Mutations in a minibinder against CcmA

The starting design is a 71-residue minibinder that lays its fifth strand along an edge strand of the cell shape determination protein CcmA, from unclassified Elusimicrobiota. All structures and outcomes here are computed, not measured, with each effect judged by comparing predicted interfaces.

Target sequence: MFGSAPRGDSREGMTLIGEEAFFHGTLSVKGSLRVEGTFEGDISDAVEIEVGVKGRILGNVAAETVVVAGEIVGNVVAAHALELLSGAKLVGDVRAPKLRIDEGASFDGSCAMGSGEDKPRRRRGKTDVETERPQAEPIS

Starting design: QSIRYNDDGTLELALPNGGYLIFDPKNYEITLPQKSGSEATLKQPEDEFKESMERFIKAAENPEEFARFFQ

Computed backbone of the complex, before any changes:
Amino acid sequence: MFGSAPRGDSREGMTLIGEEAFFHGTLSVKGSLRVEGTFEGDISDAVEIEVGVKGRILGNVAAETVVVAGEIVGNVVAAHALELLSGAKLVGDVRAPKLRIDEGASFDGSCAMGSGEDKPRRRRGKTDVETERPQAEPIS
Amino acid sequence: QSIRYNDDGTLELALPNGGYLIFDPKNYEITLPQKSGSEATLKQPEDEFKESMERFIKAAENPEEFARFFQ
Repeated sequence: MFGSAPRGDSREGMTLIGEEAFFHGTLSVKGSLRVEGTFEGDISDAVEIEVGVKGRILGNVAAETVVVAGEIVGNVVAAHALELLSGAKLVGDVRAPKLRIDEGASFDGSCAMGSGEDKPRRRRGKTDVETERPQAEPIS
Repeated sequence: QSIRYNDDGTLELALPNGGYLIFDPKNYEITLPQKSGSEATLKQPEDEFKESMERFIKAAENPEEFARFFQ
């Protein structure tokens, strides 16, 4: 009966990077992460990342949802949404289908919202020589 | 605090509030499994990994210090 919420809805008190902590490296997250201190490096695979008002991330961030009250310097890829709360600062490029920037937040960079056709796509990108010939099978 | 040395060269550090940290010195990785299904794996350069391991082991002996890393 108890603990029936699909996720604990809170970061069960496990914050890798507390206010007085500084870590450098590559962080792979399964689930949610809350940053109250400073992390330098890349963070990936998270469902949700929250950067507290004193939190700073120096590097690239990939998650489904990112909520920033502190600072991110680097690029952010958010599969569902990025929210910059009042007082937040983001310097870098963003890719997200939804971007929320509250009054008092600062964003310095570019934002791309799902237009994955930025790269120059030549007309020949889908022409394969292999698909044309009925090379029934290589000699298997 | 309990520290288990495994045959594969990893170390498990029991935490004051339950759970374990797993140190992998071959790959310089620290794994923090959580009961709620969340976990984080931190890979660091060798010198930083050694410092982190020493700080976590020391913090596990002192619950107030441990809380500063994990709020």

Binder residues Glu39, Thr41 and Lys43 pair backbone to backbone with target Lys30, Ser28 and Thr26. Between them, Leu42 rests on a hydrophobic patch formed by target Phe23, Gly25, Leu27 and Phe39. The binder's first helix meets target Phe23 and His24, while its second helix and tail reach the stretch from Thr15 to Phe23. This design is the first baseline, and mutations carry forward only when a variant improves on the baseline and replaces it.

1. A40E/Q71K is a far poorer predicted binder. In the baseline, binder Ala40 on the fifth strand grazes target Leu16, Leu27 and Ser28, and the terminal Gln71 lies against target Gly18 and hydrogen-bonds through its backbone to Thr15. The variant has no reliable pose. A carboxylate beside leucines is plausibly costly, but the effects of the two mutations cannot be separated.

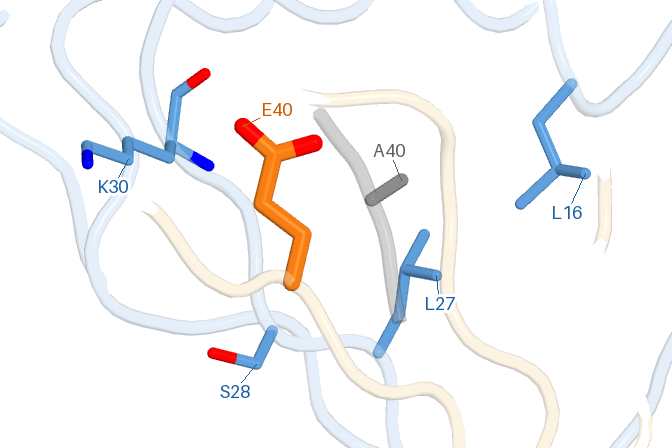
A40E is overlaid on the baseline pose near target Leu16, Leu27, Ser28 and Lys30, with the old side chain gray, the new one orange and target residues blue. Each close-up shows one of several predicted models, with close polar atoms joined by dashes; the discussion ignores those that don't recur across predictions.

2. L42A alone makes a much poorer predicted binder. Binder Leu42 covers target Phe23, Gly25, Leu27 and Phe39, and with alanine there the binder cannot be placed with confidence. A methyl group is probably too short to reach across this patch, which suggests that the strand pairing needs hydrophobic packing to support it.

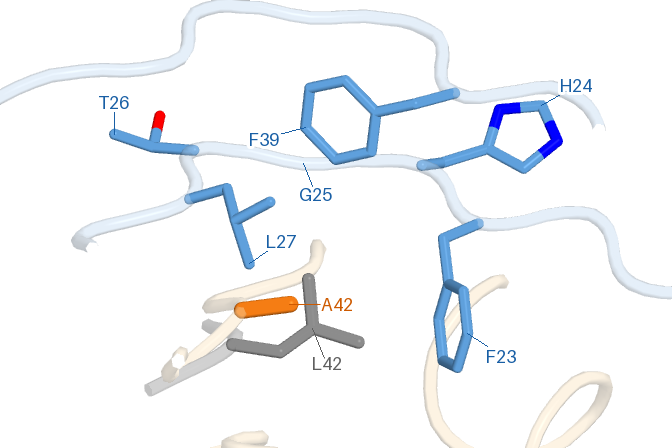
L42A is shown with target Phe23, His24, Gly25, Thr26, Leu27 and Phe39.

3. With L32V/T41I/L42G/F69Y, the design is a far poorer predicted binder. In the baseline, binder Leu32 touches target Leu16, Thr41 pairs with target Ser28, and Phe69 meets target Phe23 and the Gly18 backbone. No dependable pose remains. Glycine removes the Leu42 side chain entirely, which could be enough given variant 2, though the other mutations may contribute.

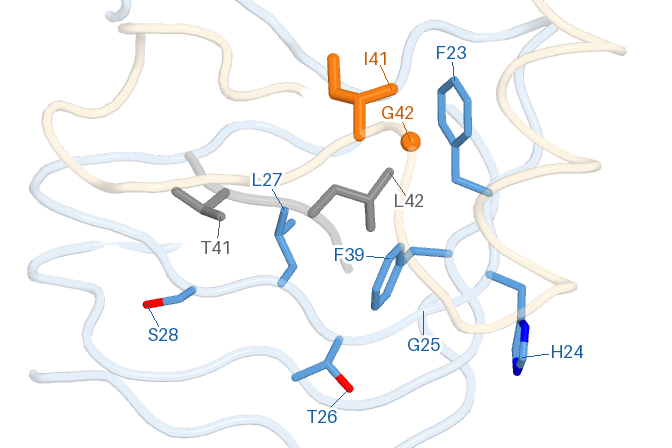
L42G and T41I are overlaid on the baseline pose beside target Phe23 through Ser28 and Phe39.

4. E39S gives a better predicted binder and becomes the baseline. Serine keeps the backbone hydrogen bond that glutamate makes with target Lys30, and the neighbouring binder Ala40 now settles against target Leu27. The smaller side chain may let the strand sit more snugly, although the contact at position 39 itself does not explain the gain.

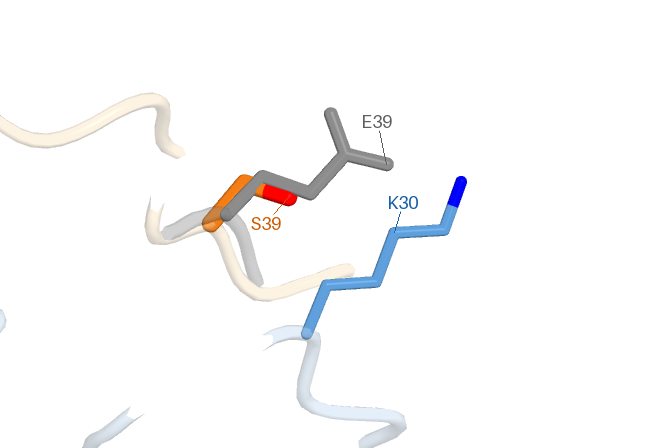
E39S is shown beside target Lys30.

5. S36M/A40T/L42K/F56P yields a much poorer predicted binder. Before mutation, binder Ser36 in a loop skims target Glu12, Ala40 contacts target Leu27, and both Leu42 and Phe56 lean on target Phe23. Afterwards the placement is uncertain. Lysine would bring a charge onto the hydrophobic patch and proline could disrupt the first helix, but neither is tested alone.

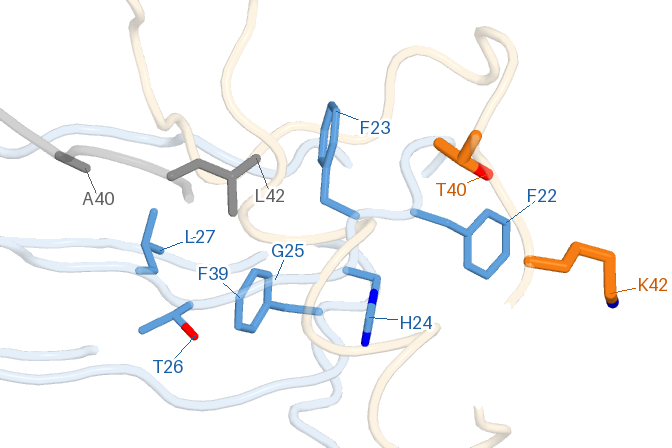
L42K and A40T are overlaid on the baseline pose with target Phe22 through Leu27 and Phe39.

6. The S39F/E48N variant is a far poorer predicted binder. Binder Ser39 pairs with target Lys30, while Glu48 on the first helix lies against target His24 and hydrogen-bonds to it. The variant finds no convincing pose. A bulky ring may fit badly at position 39, or the shorter asparagine may fall short of the histidine.

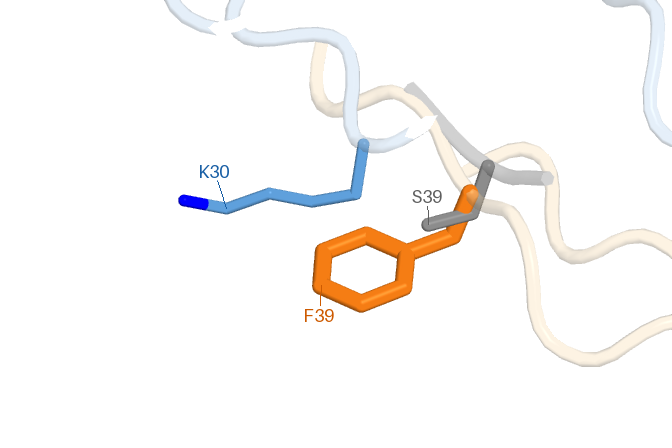
S39F is shown next to target Lys30.

7. F70W leaves the design neither a better nor a poorer predicted binder, so the baseline stays. Phe70 in the binder's tail only brushes target Leu16 in this baseline, whereas tryptophan presses against it. The added contact from the larger ring brings no evident benefit.

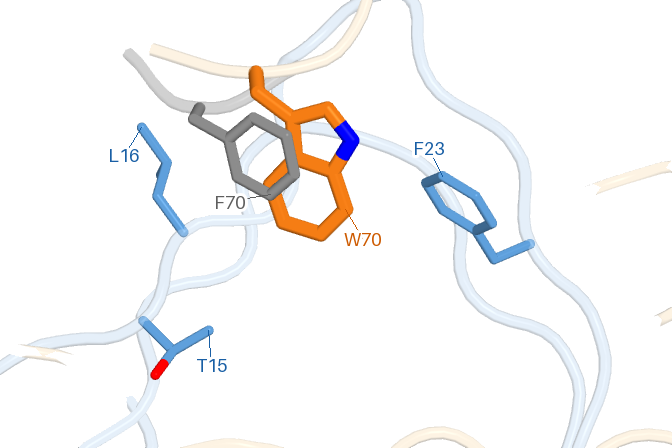
F70W is shown with target Thr15, Leu16 and Phe23.

8. S2R is about as good a predicted binder as the baseline and is not kept. Position 2 lies on the binder's first strand, where neither serine nor arginine makes lasting contact with the target. That probably explains why the added charge matters so little.

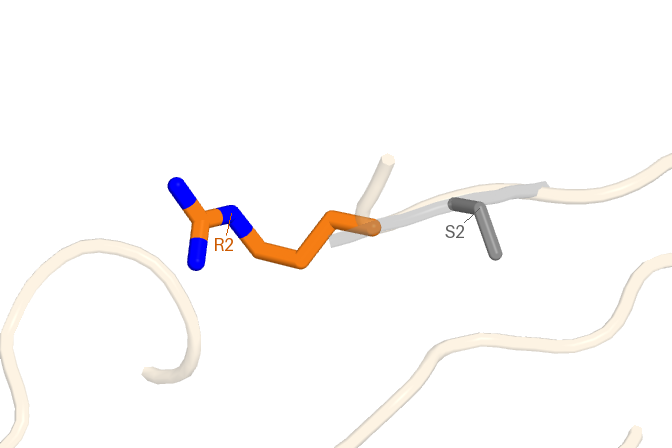
S2R is shown with no target residue close enough to draw.

9. Combining S38K/L42F/E48D/R68E produces a much poorer predicted binder. In the baseline, binder Ser38 hydrogen-bonds to the backbone of target Ser32, Leu42 fills the patch, Glu48 holds target His24, and Arg68 forms a salt bridge with target Glu20. The variant cannot be positioned reliably. Reversing the charge at 68 could repel that glutamate, and a rigid ring at 42 may fit badly, but the blame cannot be assigned.

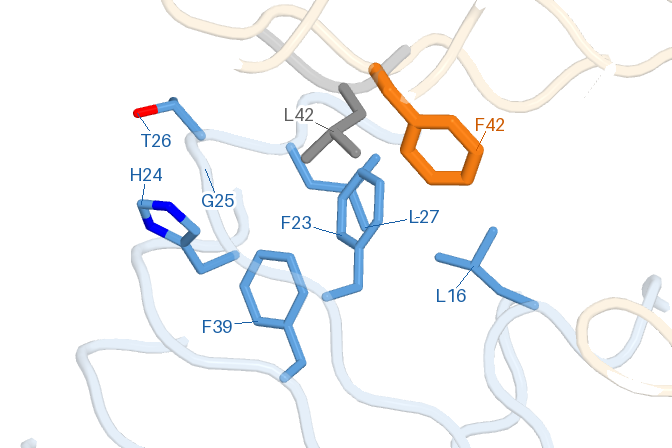
L42F is shown among target Leu16, Phe23 through Leu27 and Phe39.

10. I57L/F69L makes a better predicted binder, and both mutations join the baseline. Binder Phe69, on the second helix, lies against target Ala21 and Phe23 and shares a backbone hydrogen bond with Gly18. Leucine there makes only light contact with target Leu16, Ile17, Gly18 and Phe23. Position 57, on the first helix, has no stable target contact before or after. These contacts do not account for the gain, and neither mutation can take sole credit.

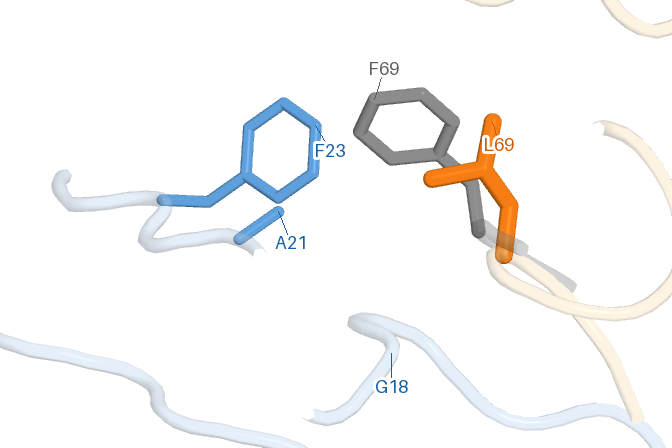
F69L is shown with target Gly18, Ala21 and Phe23.

11. L42Y/R55K is a far poorer predicted binder. In the baseline, binder Leu42 sits on target Gly25, Leu27 and Phe39, and Arg55 on the first helix rests on target Phe23. No trustworthy pose emerges for the variant. As in variant 9, an aromatic ring may be the wrong shape for position 42, though both variants carry other mutations.

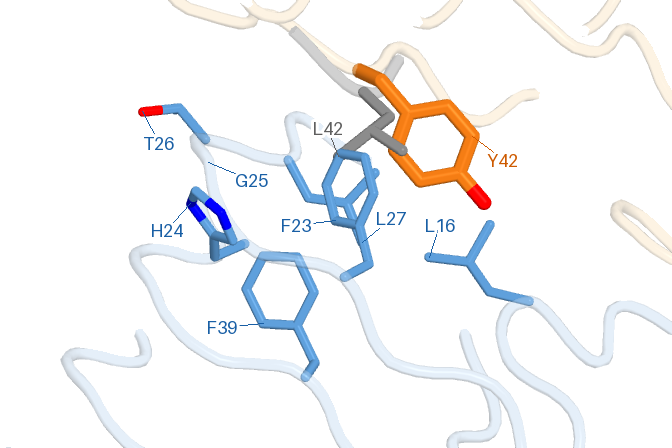
L42Y is shown among target Leu16, Phe23 through Leu27 and Phe39.

12. With F70I, the design is a better predicted binder and the new baseline. Binder Phe70 just reaches target Thr15, while isoleucine lightly touches Thr15, Leu16 and Gly18. Elsewhere, binder Leu69 gains packing against target Ala21, and Ala40 loses its packing against target Leu27. Binder Ser38 comes to rest on target Gly13 and switches its hydrogen bond from the Ser32 backbone to that of Lys30. The smaller, branched side chain seems to help by letting the binder reseat itself.

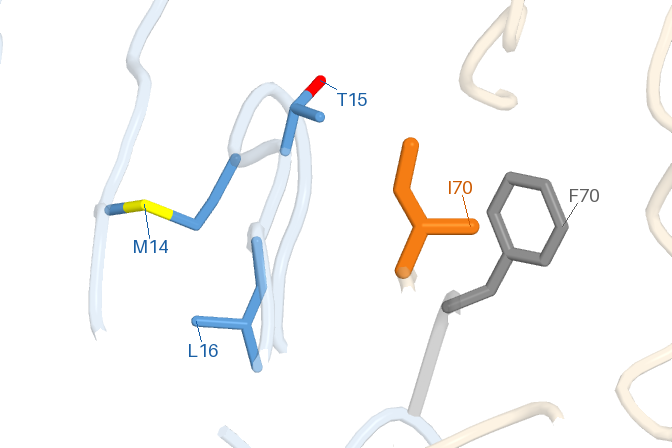
F70I is shown with target Met14, Thr15 and Leu16.

13. Q34F/A40F/E48K/I70K results in a much poorer predicted binder. In the baseline, binder Gln34 hydrogen-bonds to target Thr15, Ala40 lies against that same threonine, Glu48 engages target His24, and Ile70 keeps its light contacts. The variant's pose is unresolved. A ring at position 40 could crowd the paired strands, and the lysines may suit their surroundings poorly, but no single cause is isolated.

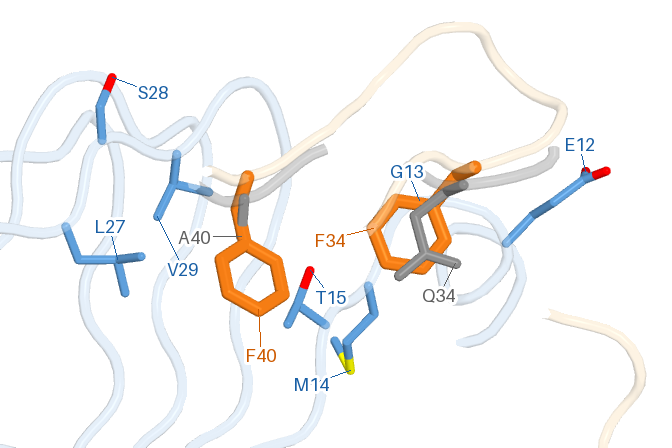
A40F and Q34F are shown with target Glu12 through Thr15 and Leu27 through Val29.

14. P33L/E48L/F56M/E64P gives a better predicted binder, and the whole set carries forward. Binder Leu48 still lies against target His24, without glutamate's hydrogen bond, and Met56 takes over the contact with target Phe23. Positions 33 and 64 have no persistent target contact in either design. Binder Ser38 moves its hydrogen bond from the backbone of target Lys30 to that of Gly13, while binder Gln34 and Arg55 lose theirs to target Thr15 and the Phe22 backbone. Nonpolar packing appears sufficient at 48 and 56, although the gain could come from any of the mutations.

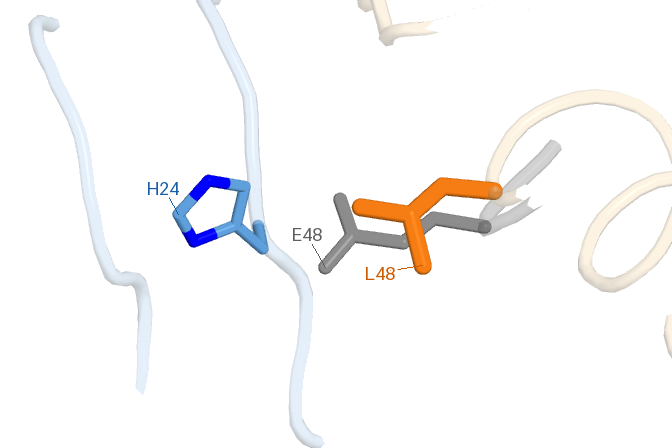
E48L is shown beside target His24.

15. Q44M on its own is a far poorer predicted binder. Binder Gln44, at the end of the fifth strand, hydrogen-bonds to the backbone of target His24. Methionine merely grazes that residue, and the bond from binder Ser38 to target Gly13 also disappears. Since methionine is similar in length, the loss points to the amide group as the useful feature.

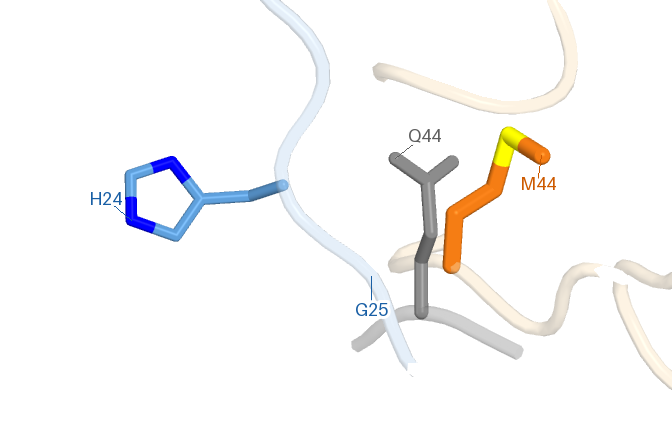
Q44M is shown with target His24 and Gly25.

16. Q44D makes a poorer predicted binder. Aspartate touches target His24 and Gly25 only lightly, and the hydrogen bond from binder Gln44 to the His24 backbone is gone. The penalty is smaller than with methionine, but neither side chain can donate a hydrogen bond as glutamine does, which may explain both results.

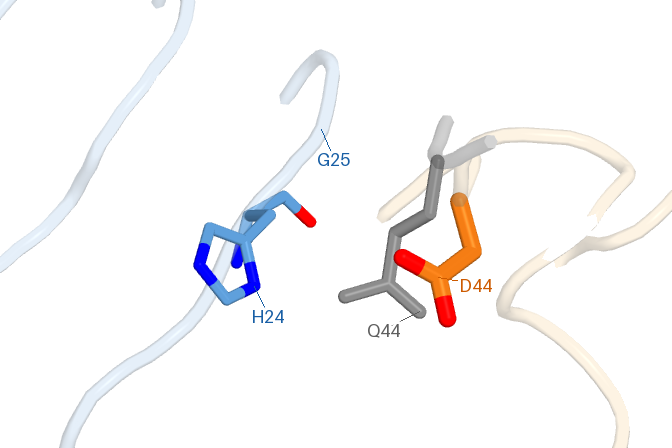
Q44D is shown with target His24 and Gly25.

The best design is variant 14, a far better predicted binder than the start, with a confidently modelled interface. It carries P33L/E39S/E48L/F56M/I57L/E64P/F69L/F70I.

Final design: QSIRYNDDGTLELALPNGGYLIFDPKNYEITLLQKSGSSATLKQPEDLFKESMERMLKAAENPPEFARLIQ

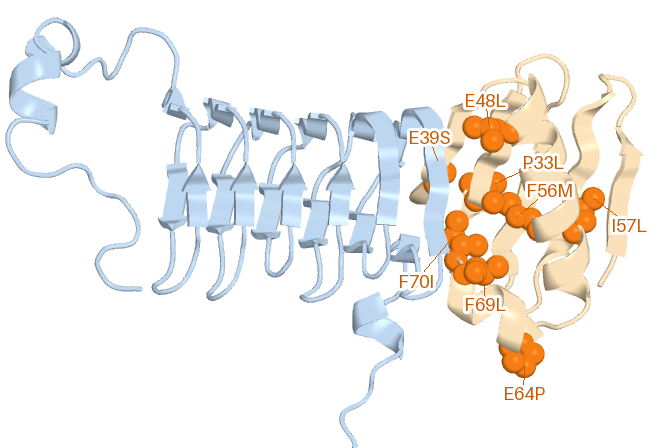
The final complex is shown with the target pale blue, the binder pale orange and the side chains that differ from the start as orange spheres.

Against CcmA, the predictions favor a binder strand whose positions 39, 41 and 43 pair with the backbone of target Lys30, Ser28 and Thr26. Single mutations support leucine at binder position 42 to cover the hydrophobic patch, glutamine at 44 to hydrogen-bond to the target His24 backbone, and serine over glutamate at 39. The small binder residues Ser38 and Ala40 fit against target Gly13 and Thr15.

Around that strand, the favored design sets nonpolar Leu48 and Met56 against target His24 and Phe23, and keeps a positive Arg68 opposite target Glu20. Binder Leu69 and Gln71 make backbone hydrogen bonds with target Gly18 and Leu16 in the final complex, and between them isoleucine is preferred to phenylalanine. The predictions argue most clearly against shrinking Leu42 or removing the Gln44 amide. Aromatic or charged residues at 42, larger residues at 40, a ring at 39 and a negative charge at 68 also look unfavorable, though each appears only alongside other mutations.